Researcher: The target is adenosylmethionine-8-amino-7-oxononanoate aminotransferase from Mycobacteriales.

Target sequence: MLRQAEVVVGRQIQFGADRRARVRGIEAGLREGLEPARSLPAVADVRVLGAIGVIEMAQPVDVPVATAAAMEHGIWLRPFRNLVYAMPPYICTQEEIGRITSAMVAVARALT

Starting minibinder: GPDDFLDAFPSEPDLRMFLRALLDSVAVYYEDDDDFDNLSYSEKKDTIVDEAEIQLRDMLGIDDVDSAREVIRDIFDEEFPEEDD

The predicted pose of the binder on its target:
Amino acid sequence: MLRQAEVVVGRQIQFGADRRARVRGIEAGLREGLEPARSLPAVADVRVLGAIGVIEMAQPVDVPVATAAAMEHGIWLRPFRNLVYAMPPYICTQEEIGRITSAMVAVARALT
Amino acid sequence: GPDDFLDAFPSEPDLRMFLRALLDSVAVYYEDDDDFDNLSYSEKKDTIVDEAEIQLRDMLGIDDVDSAREVIRDIFDEEFPEEDD
């Protein structure tokens, strides 16, 4: 019954409207900002899940190259294996998310 | 070693921050799911943790996520504590 389910939901897992809106906003910004990476020949895939965005390179990431490229955008990124990924903090504005995704795409270009 | 999931992160705080973002991201996709809403707290936890492990494999290409399971479960408890009335 909805009344019993409402009590259980209220007791067990809470998603504040604030948290949900922030996750979905980050997700939209990541999907939009990472899209240009899909056209790069060295990129095997682009994946977004909520607040996490991933560019998968066809080859293992050259960490010094990736770090230098990200730092030129004033962004520090964490490459891992073939991946350039980021999880913008929930306080990021859409403009800041755009800067992060631009840095990720620039890193992917530098790794080509 | 450098291929282990736990070694992919420079520090435990960085790992935990990533896993919080992962759990939040997975949980958002169940928000309008009536079958999920009818689950007990324990069942909701297992559902989200299981999906989080799947997404770790899919997002990061890591084959061995077993070492992360207990950390994921601890972070779930921190992010979504069970409350009694």
């Amino acid at each position: 019954m909805l009344r019993q389910a409402e009590v259980v939901v209220g007791r067990q897992i809470q998603f504040g409207a604030d948290r949900r809106a922030r996750v979905r906003g980050i997700e939209a910004g990541l999907r939009e900002g990472l899209e240009p990476a899909r056209s790069l020949p060295a990129v095997a895939d682009v994946r977004v899940l909520g607040a996490i965005g991933v560019i998968e390179m066809a080859q293992p990431v050259d960490v010094p190259v990736a770090t230098a490229a990200a730092m030129e955008h004033g962004i520090w990124l964490r490459p891992f294996r073939n991946l350039v990924y980021a999880m913008p903090p929930y306080i990021c504005t859409q403009e800041e998310i755009g800067r992060i995704t631009s840095a990720m795409v620039a890193v992917a270009r530098a790794l080509t | 070693g450098p291929d282990d999931f736990l070694d992919a992160f420079p520090s435990e705080p960085d790992l935990r921050m990533f896993l919080r973002a992962l759990l939040d991201s997975v949980a958002v996709y169940y928000e309008d799911d009536d079958d999920f809403d009818n689950l007990s707290y324990s069942e909701k936890k297992d559902t989200i943790v299981d999906e989080a492990e799947i997404q770790l494999r899919d997002m990061l290409g890591i084959d061995d996520v077993d070492s992360a399971r207990e950390v994921i479960r601890d972070i779930f408890d921190e992010e979504f504590p069970e409350e009694d009335d």

Modeller: All the structures and effects here are computed predictions, and none is confirmed by experiment.

Researcher: In the first trial, is binding lower or higher after the binder edits D14G, R20V and L60I?

Modeller: Neither; it is predicted to be essentially the same, so the starting sequence remains the working design. Gly14 gives up the aspartate's salt bridge to target Arg78, while Ile60 keeps the leucine's contact with target Leu83 and adds target Phe80. Binder position 20 has no steady partner either way. The loss and gain may cancel, or both may be minor.

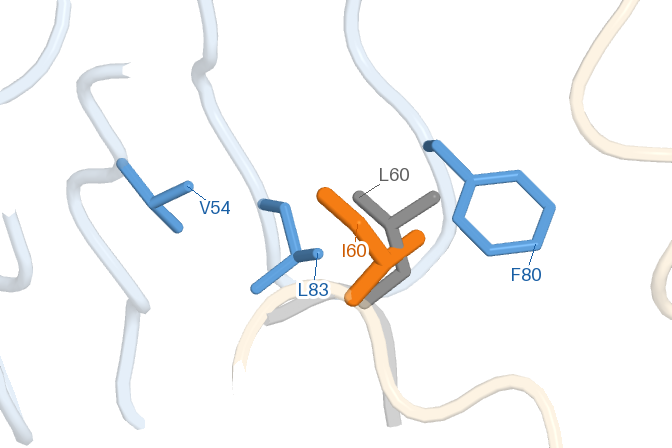
L60I beside target Val54, Phe80 and Leu83, with the old side chain gray, the new one orange and target residues blue. Here and below, any dashes link polar atoms that lie close in one sampled model; the text follows the consensus of the predictions, so the two can differ.

Researcher: Suppose D3H, R20F and I48V are introduced. What happens to binding?

Modeller: It is predicted to weaken, so the edits are dropped. The binder's loop residue Asp3 makes a salt bridge and a backbone hydrogen bond with target Arg81, and His3 makes neither. That is the likeliest cost, since binder Phe20 only grazes target Tyr90 and position 48 stays out of contact.

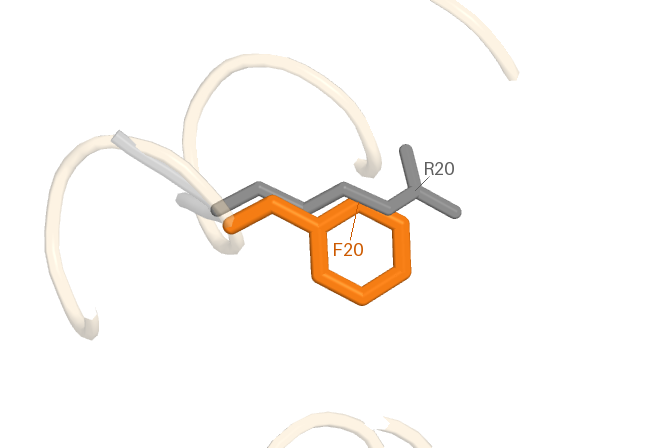
R20F, with no target residue near enough to be drawn.

Researcher: Verdict on A8L, D24V and D58K?

Modeller: Beneficial in the prediction, and this becomes the working design. Leu8 keeps alanine's contact with target Phe80 and extends to Arg81. In helix 2, Val24 trades a salt bridge with target Arg19 for packing against Arg19 and Tyr90. Lys58 preserves the backbone hydrogen bond to target Arg47. Added nonpolar contact may explain the gain, though no single edit can be credited.

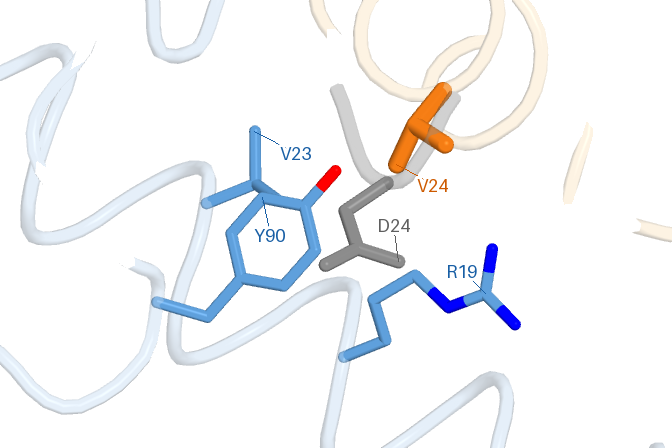
D24V with target Arg19, Val23 and Tyr90.

Researcher: Briefly: L8Y, A21W and M59Y, and binding?

Modeller: They greatly impair predicted binding and are discarded. No reliable bound arrangement emerges. In the working design, Leu8 lies against target Phe80 and Arg81, Ala21 against Ile52 and Met87, and Met59 against Arg47, Val48, Leu49 and Ile52. Bulky aromatic rings may not fit where a methyl group or a flexible methionine does.

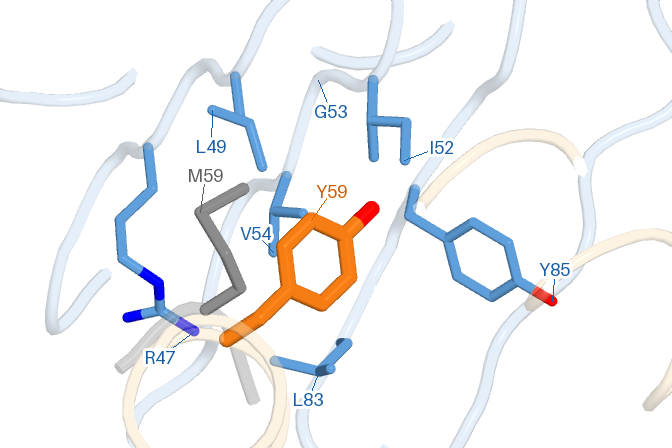
M59Y among target Arg47, Leu49, Ile52 and Val54.

Researcher: Would you expect F9S, D14S and D84P to help the binder engage the target?

Modeller: No, modelled engagement seems unaffected, and the working design stands. Ser14 replaces the salt bridge to target Arg78 with a hydrogen bond, Ser9 loses a faint touch on target Tyr85, and position 84 stays unengaged. The binder shifts, bringing its Val24 and Val28 onto target Phe15. Again the charge at position 14 looks dispensable.

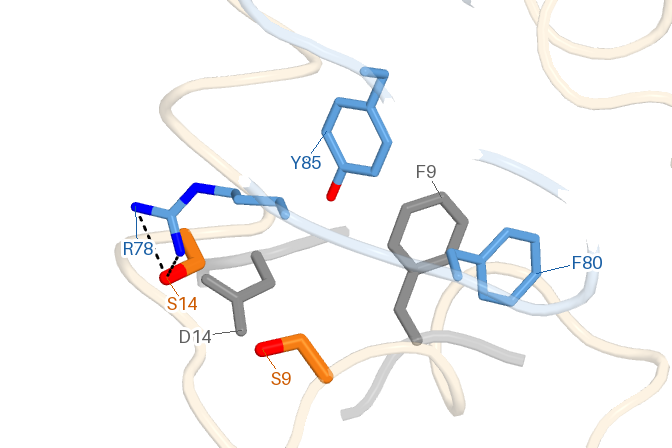
D14S and F9S near target Arg78, Phe80 and Tyr85.

Researcher: Is binding lower or higher after V24F, S25A and D33S?

Modeller: Lower, by prediction, so they are not kept. Phe24 leaves valine's partners, target Arg19 and Tyr90, for Phe15 as the binder moves. Ala25 still meets target Leu49 but loses serine's contact with Gly50 and its hydrogen bond to the Ala51 backbone. Position 33 has no steady partner. This trial alone cannot separate the larger ring from the missing hydroxyl.

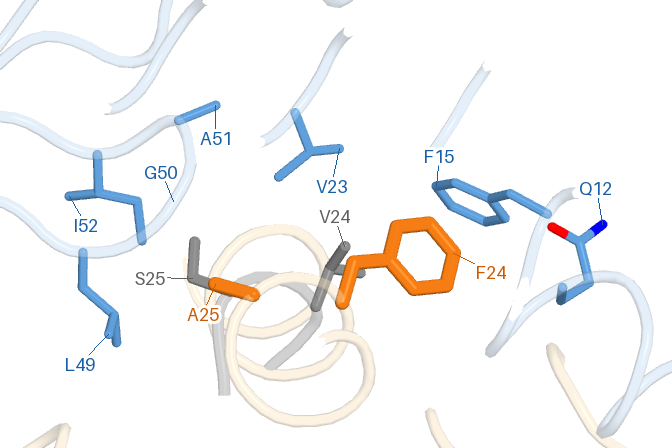
S25A and V24F with target Phe15, Leu49, Gly50 and Ala51.

Researcher: Suppose D14E, K58P and E83N go in. What happens?

Modeller: Binding is expected to weaken, and the working design stays. Glu14 rests against target Arg78 without the salt bridge and hydrogen-bonds to Tyr85. Asn83 just brushes target Arg11. Pro58 retains the backbone bond to target Arg47, but proline lacks an amide hydrogen and may strain helix 4.

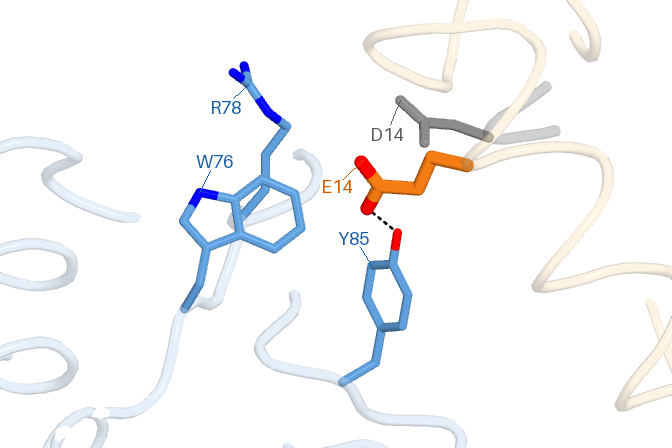
D14E beside target Trp76, Arg78 and Tyr85.

Researcher: Verdict on the binder edits F18H, L60E and F80Y?

Modeller: Strongly detrimental in the prediction, with no dependable placement of the binder, so they are dropped. Binder Phe18 normally sits on target Ile52, Tyr85 and Met87, and Leu60 on target Phe80 and Leu83. Burying polar or charged groups against these greasy patches is probably costly. The binder's own Phe80 only skims target Arg19, making that edit a weaker suspect.

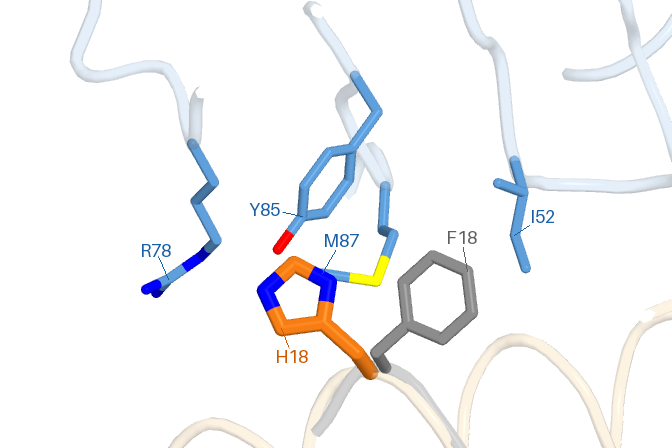
F18H laid onto the working design's pose, with target Ile52, Arg78, Tyr85 and Met87.

Researcher: Briefly: what do L8E, M17L and M59E do to binding?

Modeller: They sharply impair computed binding and are set aside. Glu59 keeps the backbone bond to target Arg47 but loses all of methionine's packing, and neighbouring Lys58 loses its own bond to Arg47. Leu17 draws back from target Met87. A new salt bridge from Glu8 to target Arg81 does not compensate. A carboxylate in methionine's largely nonpolar site is the probable difficulty.

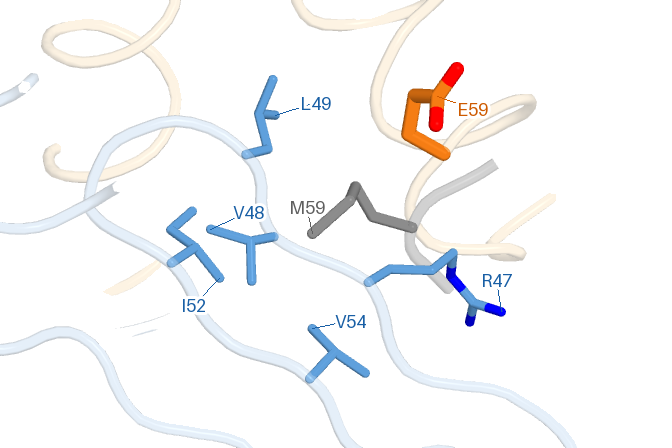
M59E with target Arg47, Val48, Leu49 and Ile52.

Researcher: Would you expect V24G, Q55A and L60F to help?

Modeller: No, they are predicted to hinder engagement and are not carried forward. Gly24 loses valine's packing on target Arg19 and Tyr90, and Ala55 scarcely reaches glutamine's partner, target Leu49. Phe60 spreads over target Ile52, Val54, Leu83 and Tyr85, but binder Phe18 loses Ile52. The larger ring may displace useful packing while the shortened side chains remove more.

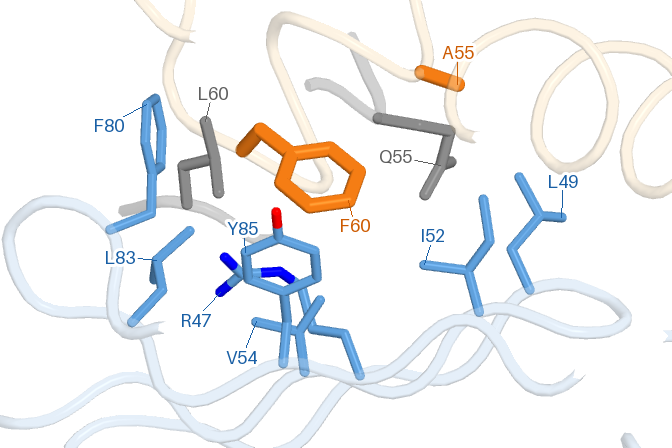
L60F and Q55A with target Leu49, Ile52, Val54, Leu83 and Tyr85.

Researcher: Is binding lower or higher after F18R, L22A and K58M?

Modeller: Far lower, as modelled, so the working design is unchanged. The complex is too uncertain to read new contacts from. Arg18 puts a charge where phenylalanine covers the target's hydrophobic patch, and Ala22 shortens a side chain that meets target Ile52. Lys58 bonds through its backbone, which methionine could also do. I suspect the lost ring most.

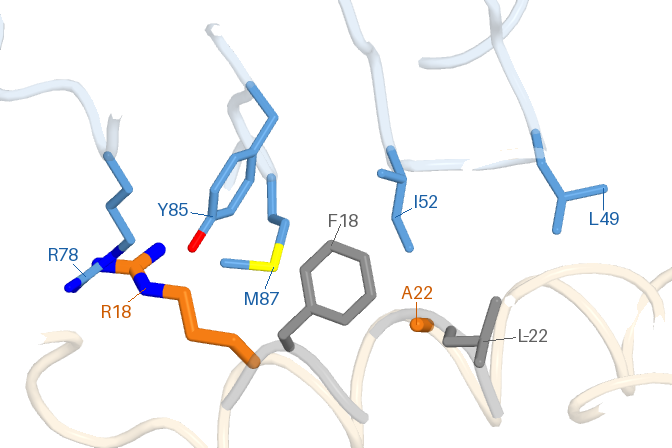
F18R and L22A laid onto the working design's pose, near target Leu49, Ile52, Tyr85 and Met87.

Researcher: Suppose the binder takes F18K, V28Q and D85L. What happens to binding?

Modeller: It is predicted to weaken, and the edits are dropped. Lys18 packs against target Met87 and bonds to its backbone, but abandons Ile52 and Tyr85. Gln28 meets target Arg24 instead of Arg20 and Val23, while binder position 85 stays free. The binder settles differently, and its new polar contacts apparently cannot replace the nonpolar ones.

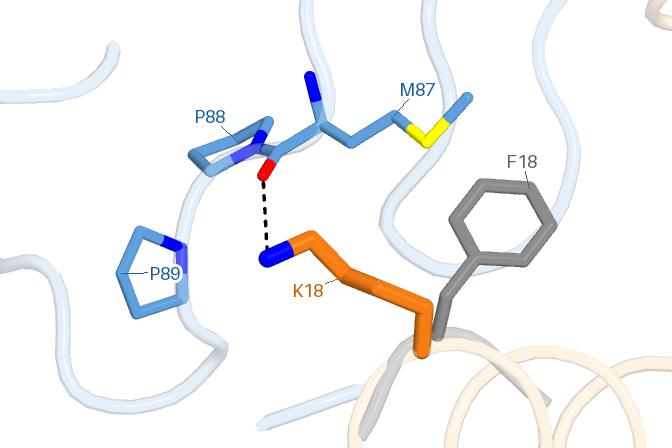
F18K with the old binder laid onto the new pose, beside target Met87, Pro88 and Pro89.

Researcher: Verdict on S25A, G61A and E78R?

Modeller: Beneficial by prediction, and all three enter the working design. Ala25 keeps target Leu49 while giving up Gly50 and the hydrogen bond to Ala51. Ala61 lightly touches target Glu56 as well as Arg47, and binder position 78 has no steady partner. Binder Val28 gains target Phe15, but Ala21 loses Met87. The contacts do not clearly explain the gain. Still, S25A being tolerated here points to V24F as the likelier problem in their earlier pairing.

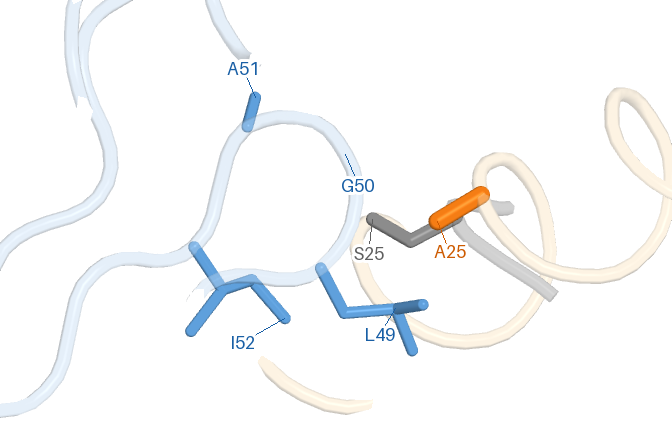
S25A beside target Leu49, Gly50, Ala51 and Ile52.

Researcher: Briefly: L15A, M17D and D46E, and binding?

Modeller: They improve modelled binding and are carried forward. Positions 15 and 46 make no lasting target contact, and Asp17, like the methionine, only grazes target Met87. The effect may be indirect: the binder repositions so that its Phe9 and Pro10 take over from Leu8 on target Phe80, and its Ala21 regains target Met87.

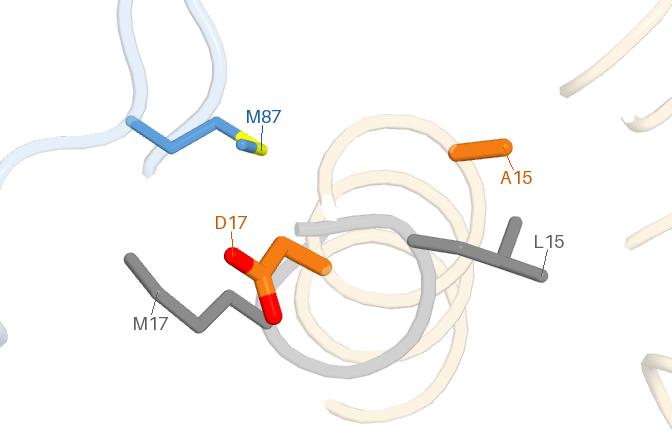
M17D and L15A with target Met87.

Researcher: Would you expect P10A, S11G and E79P to help engagement?

Modeller: No, they are expected to hinder it, so the working design holds. Ala10 loses proline's packing on target Arg78 and Phe80. Position 11 stays unengaged, and Pro79 swaps a slight touch on target Arg19 for one on Gln12. The binder shifts, and its Leu60 loses a backbone bond to target Arg81. Removing proline and adding glycine may also loosen the loop.

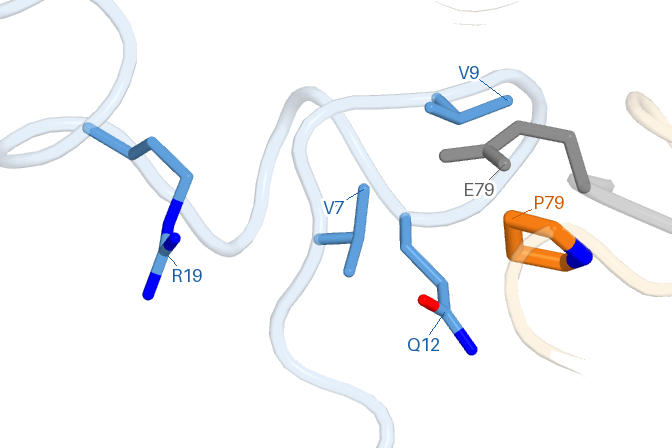
E79P near target Val7, Val9, Gln12 and Arg19.

Researcher: Is binding lower or higher after L8F, D17Q and F80M in the binder?

Modeller: Lower in the prediction, so none is kept. Yet each turns a glancing contact into packing: Phe8 on target Phe80, Arg81 and Leu83, Gln17 on target Met87, and Met80 on target Ile13 and Phe15. Meanwhile binder Phe9 loses target Phe80, and Leu60 loses its bond to target Arg81. The new contacts may displace more useful ones.

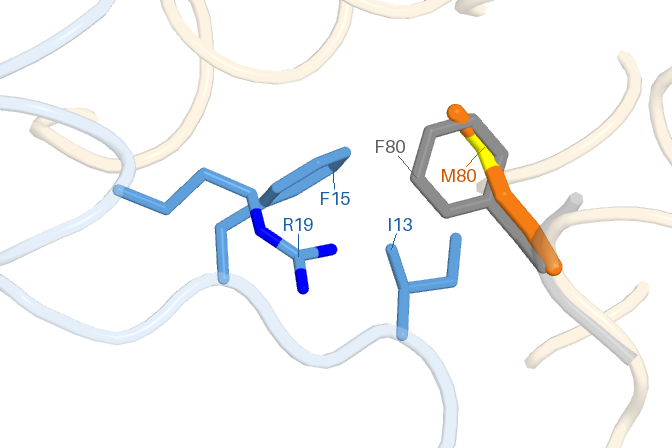
F80M with target Ile13, Phe15 and Arg19.

Researcher: Suppose F9M, P10F and M59R are introduced. What then?

Modeller: Predicted binding weakens greatly, leaving no trustworthy pose, and the edits are discarded. They disturb both the loop, where Phe9 and Pro10 cover target Arg78, Phe80 and Tyr85, and the Met59 site. Arginine there would bring positive charge beside target Arg47 and nonpolar Leu49 and Ile52, plausibly a poor match.

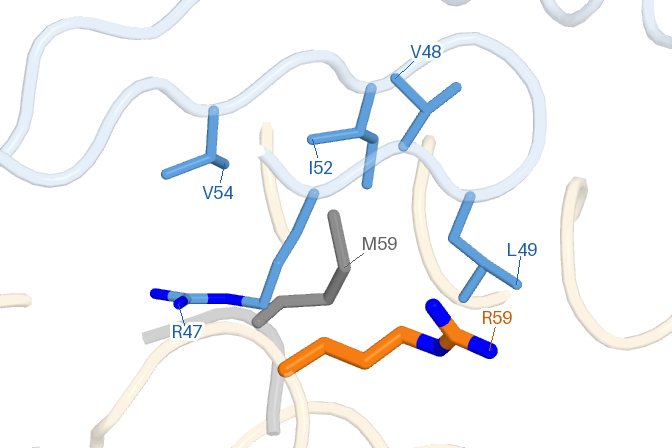
M59R laid onto the working design's pose, with target Arg47, Val48, Leu49 and Ile52.

Researcher: Verdict on L22A, A52S and E53K?

Modeller: Neutral, as computed, so the working design stays. Ala22 only brushes target Leu49 and Ile52, where leucine packs against Ile52, and binder positions 52 and 53 stay off the interface. Binder Met59 gains target Val54 as Leu60 loses Leu83. Leucine's bulk at 22 seems optional, which strengthens the suspicion of F18R in the earlier trial containing L22A.

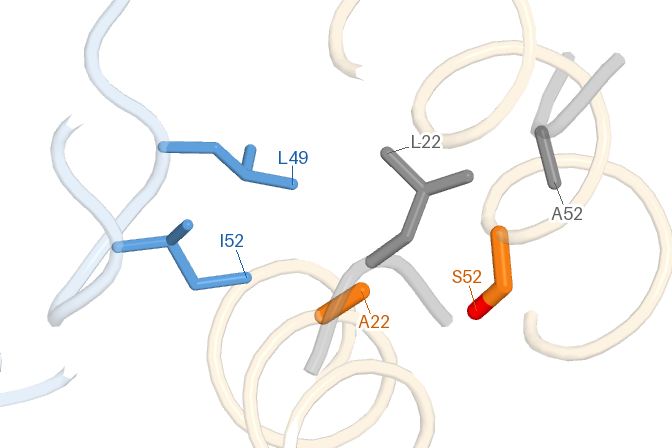
L22A and A52S with target Leu49 and Ile52.

Researcher: Would you expect P10A, K58E and A61G to help?

Modeller: No, predicted engagement suffers, and they are dropped. Ala10 again loses target Arg78 and Phe80. Glu58 keeps the backbone bond to target Arg47, Gly61 retains only a light touch there, and binder Leu60 loses its bond to target Arg81. P10A is common to both trials with this pattern, suggesting that the proline matters, though it is never changed alone.

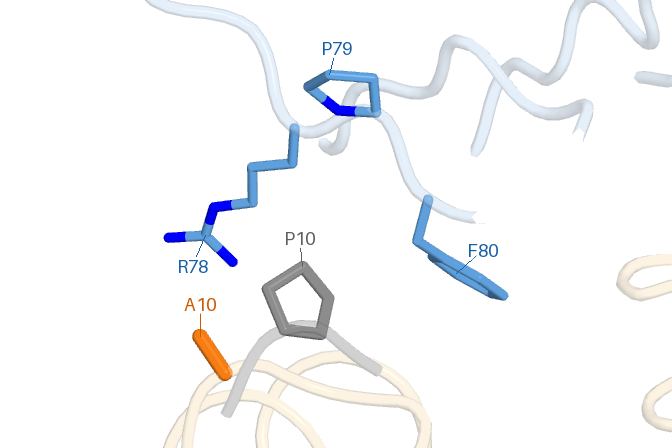
P10A beside target Arg78, Pro79 and Phe80.

Researcher: Which design is best overall?

Modeller: The working design carrying A8L, L15A, M17D, D24V, S25A, D46E, D58K, G61A and E78R. It is predicted to bind far better than the start, with a confidently modelled interface.

Its sequence: GPDDFLDLFPSEPDARDFLRALLVAVAVYYEDDDDFDNLSYSEKKETIVDEAEIQLRKMLAIDDVDSAREVIRDIFDREFPEEDD

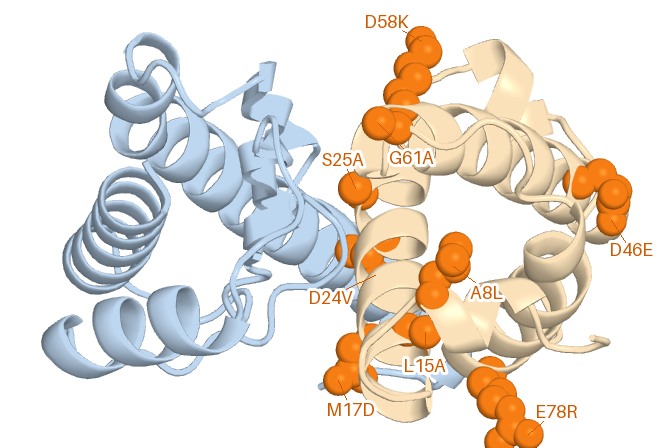
The whole final complex, with the target pale blue, the binder pale orange and side chains that differ from the start as orange spheres.

Researcher: What does this target want from a binder?

Modeller: The predictions favor a hydrophobic centre, although grouped edits make each assignment an inference. Binder Phe18 covers target Ile52, Tyr85 and Met87, with a small Ala21 beside it. Flexible Met59 lies along target Arg47 to Leu49 and Ile52, and leucine or isoleucine at 60 meets target Leu83. Backbone hydrogen bonds tie binder positions 58 to 60 to target Arg47 and Arg81.

Around that centre, they favor Pro10 against target Arg78 and Phe80, and compact nonpolar side chains along helix 2: Val24 on target Arg19, Ala25 on target Leu49, and Val28 on target Arg20 and Val23. The binder's Asp14 salt bridge and the bulk of Leu22 appear negotiable.

They disfavor polar or charged replacements at 18, 59 and 60, aromatic rings at 8, 21, 24, 59 and 60, and removal of Pro10. Extra contacts or salt bridges do not appear to repay the loss of that central packing.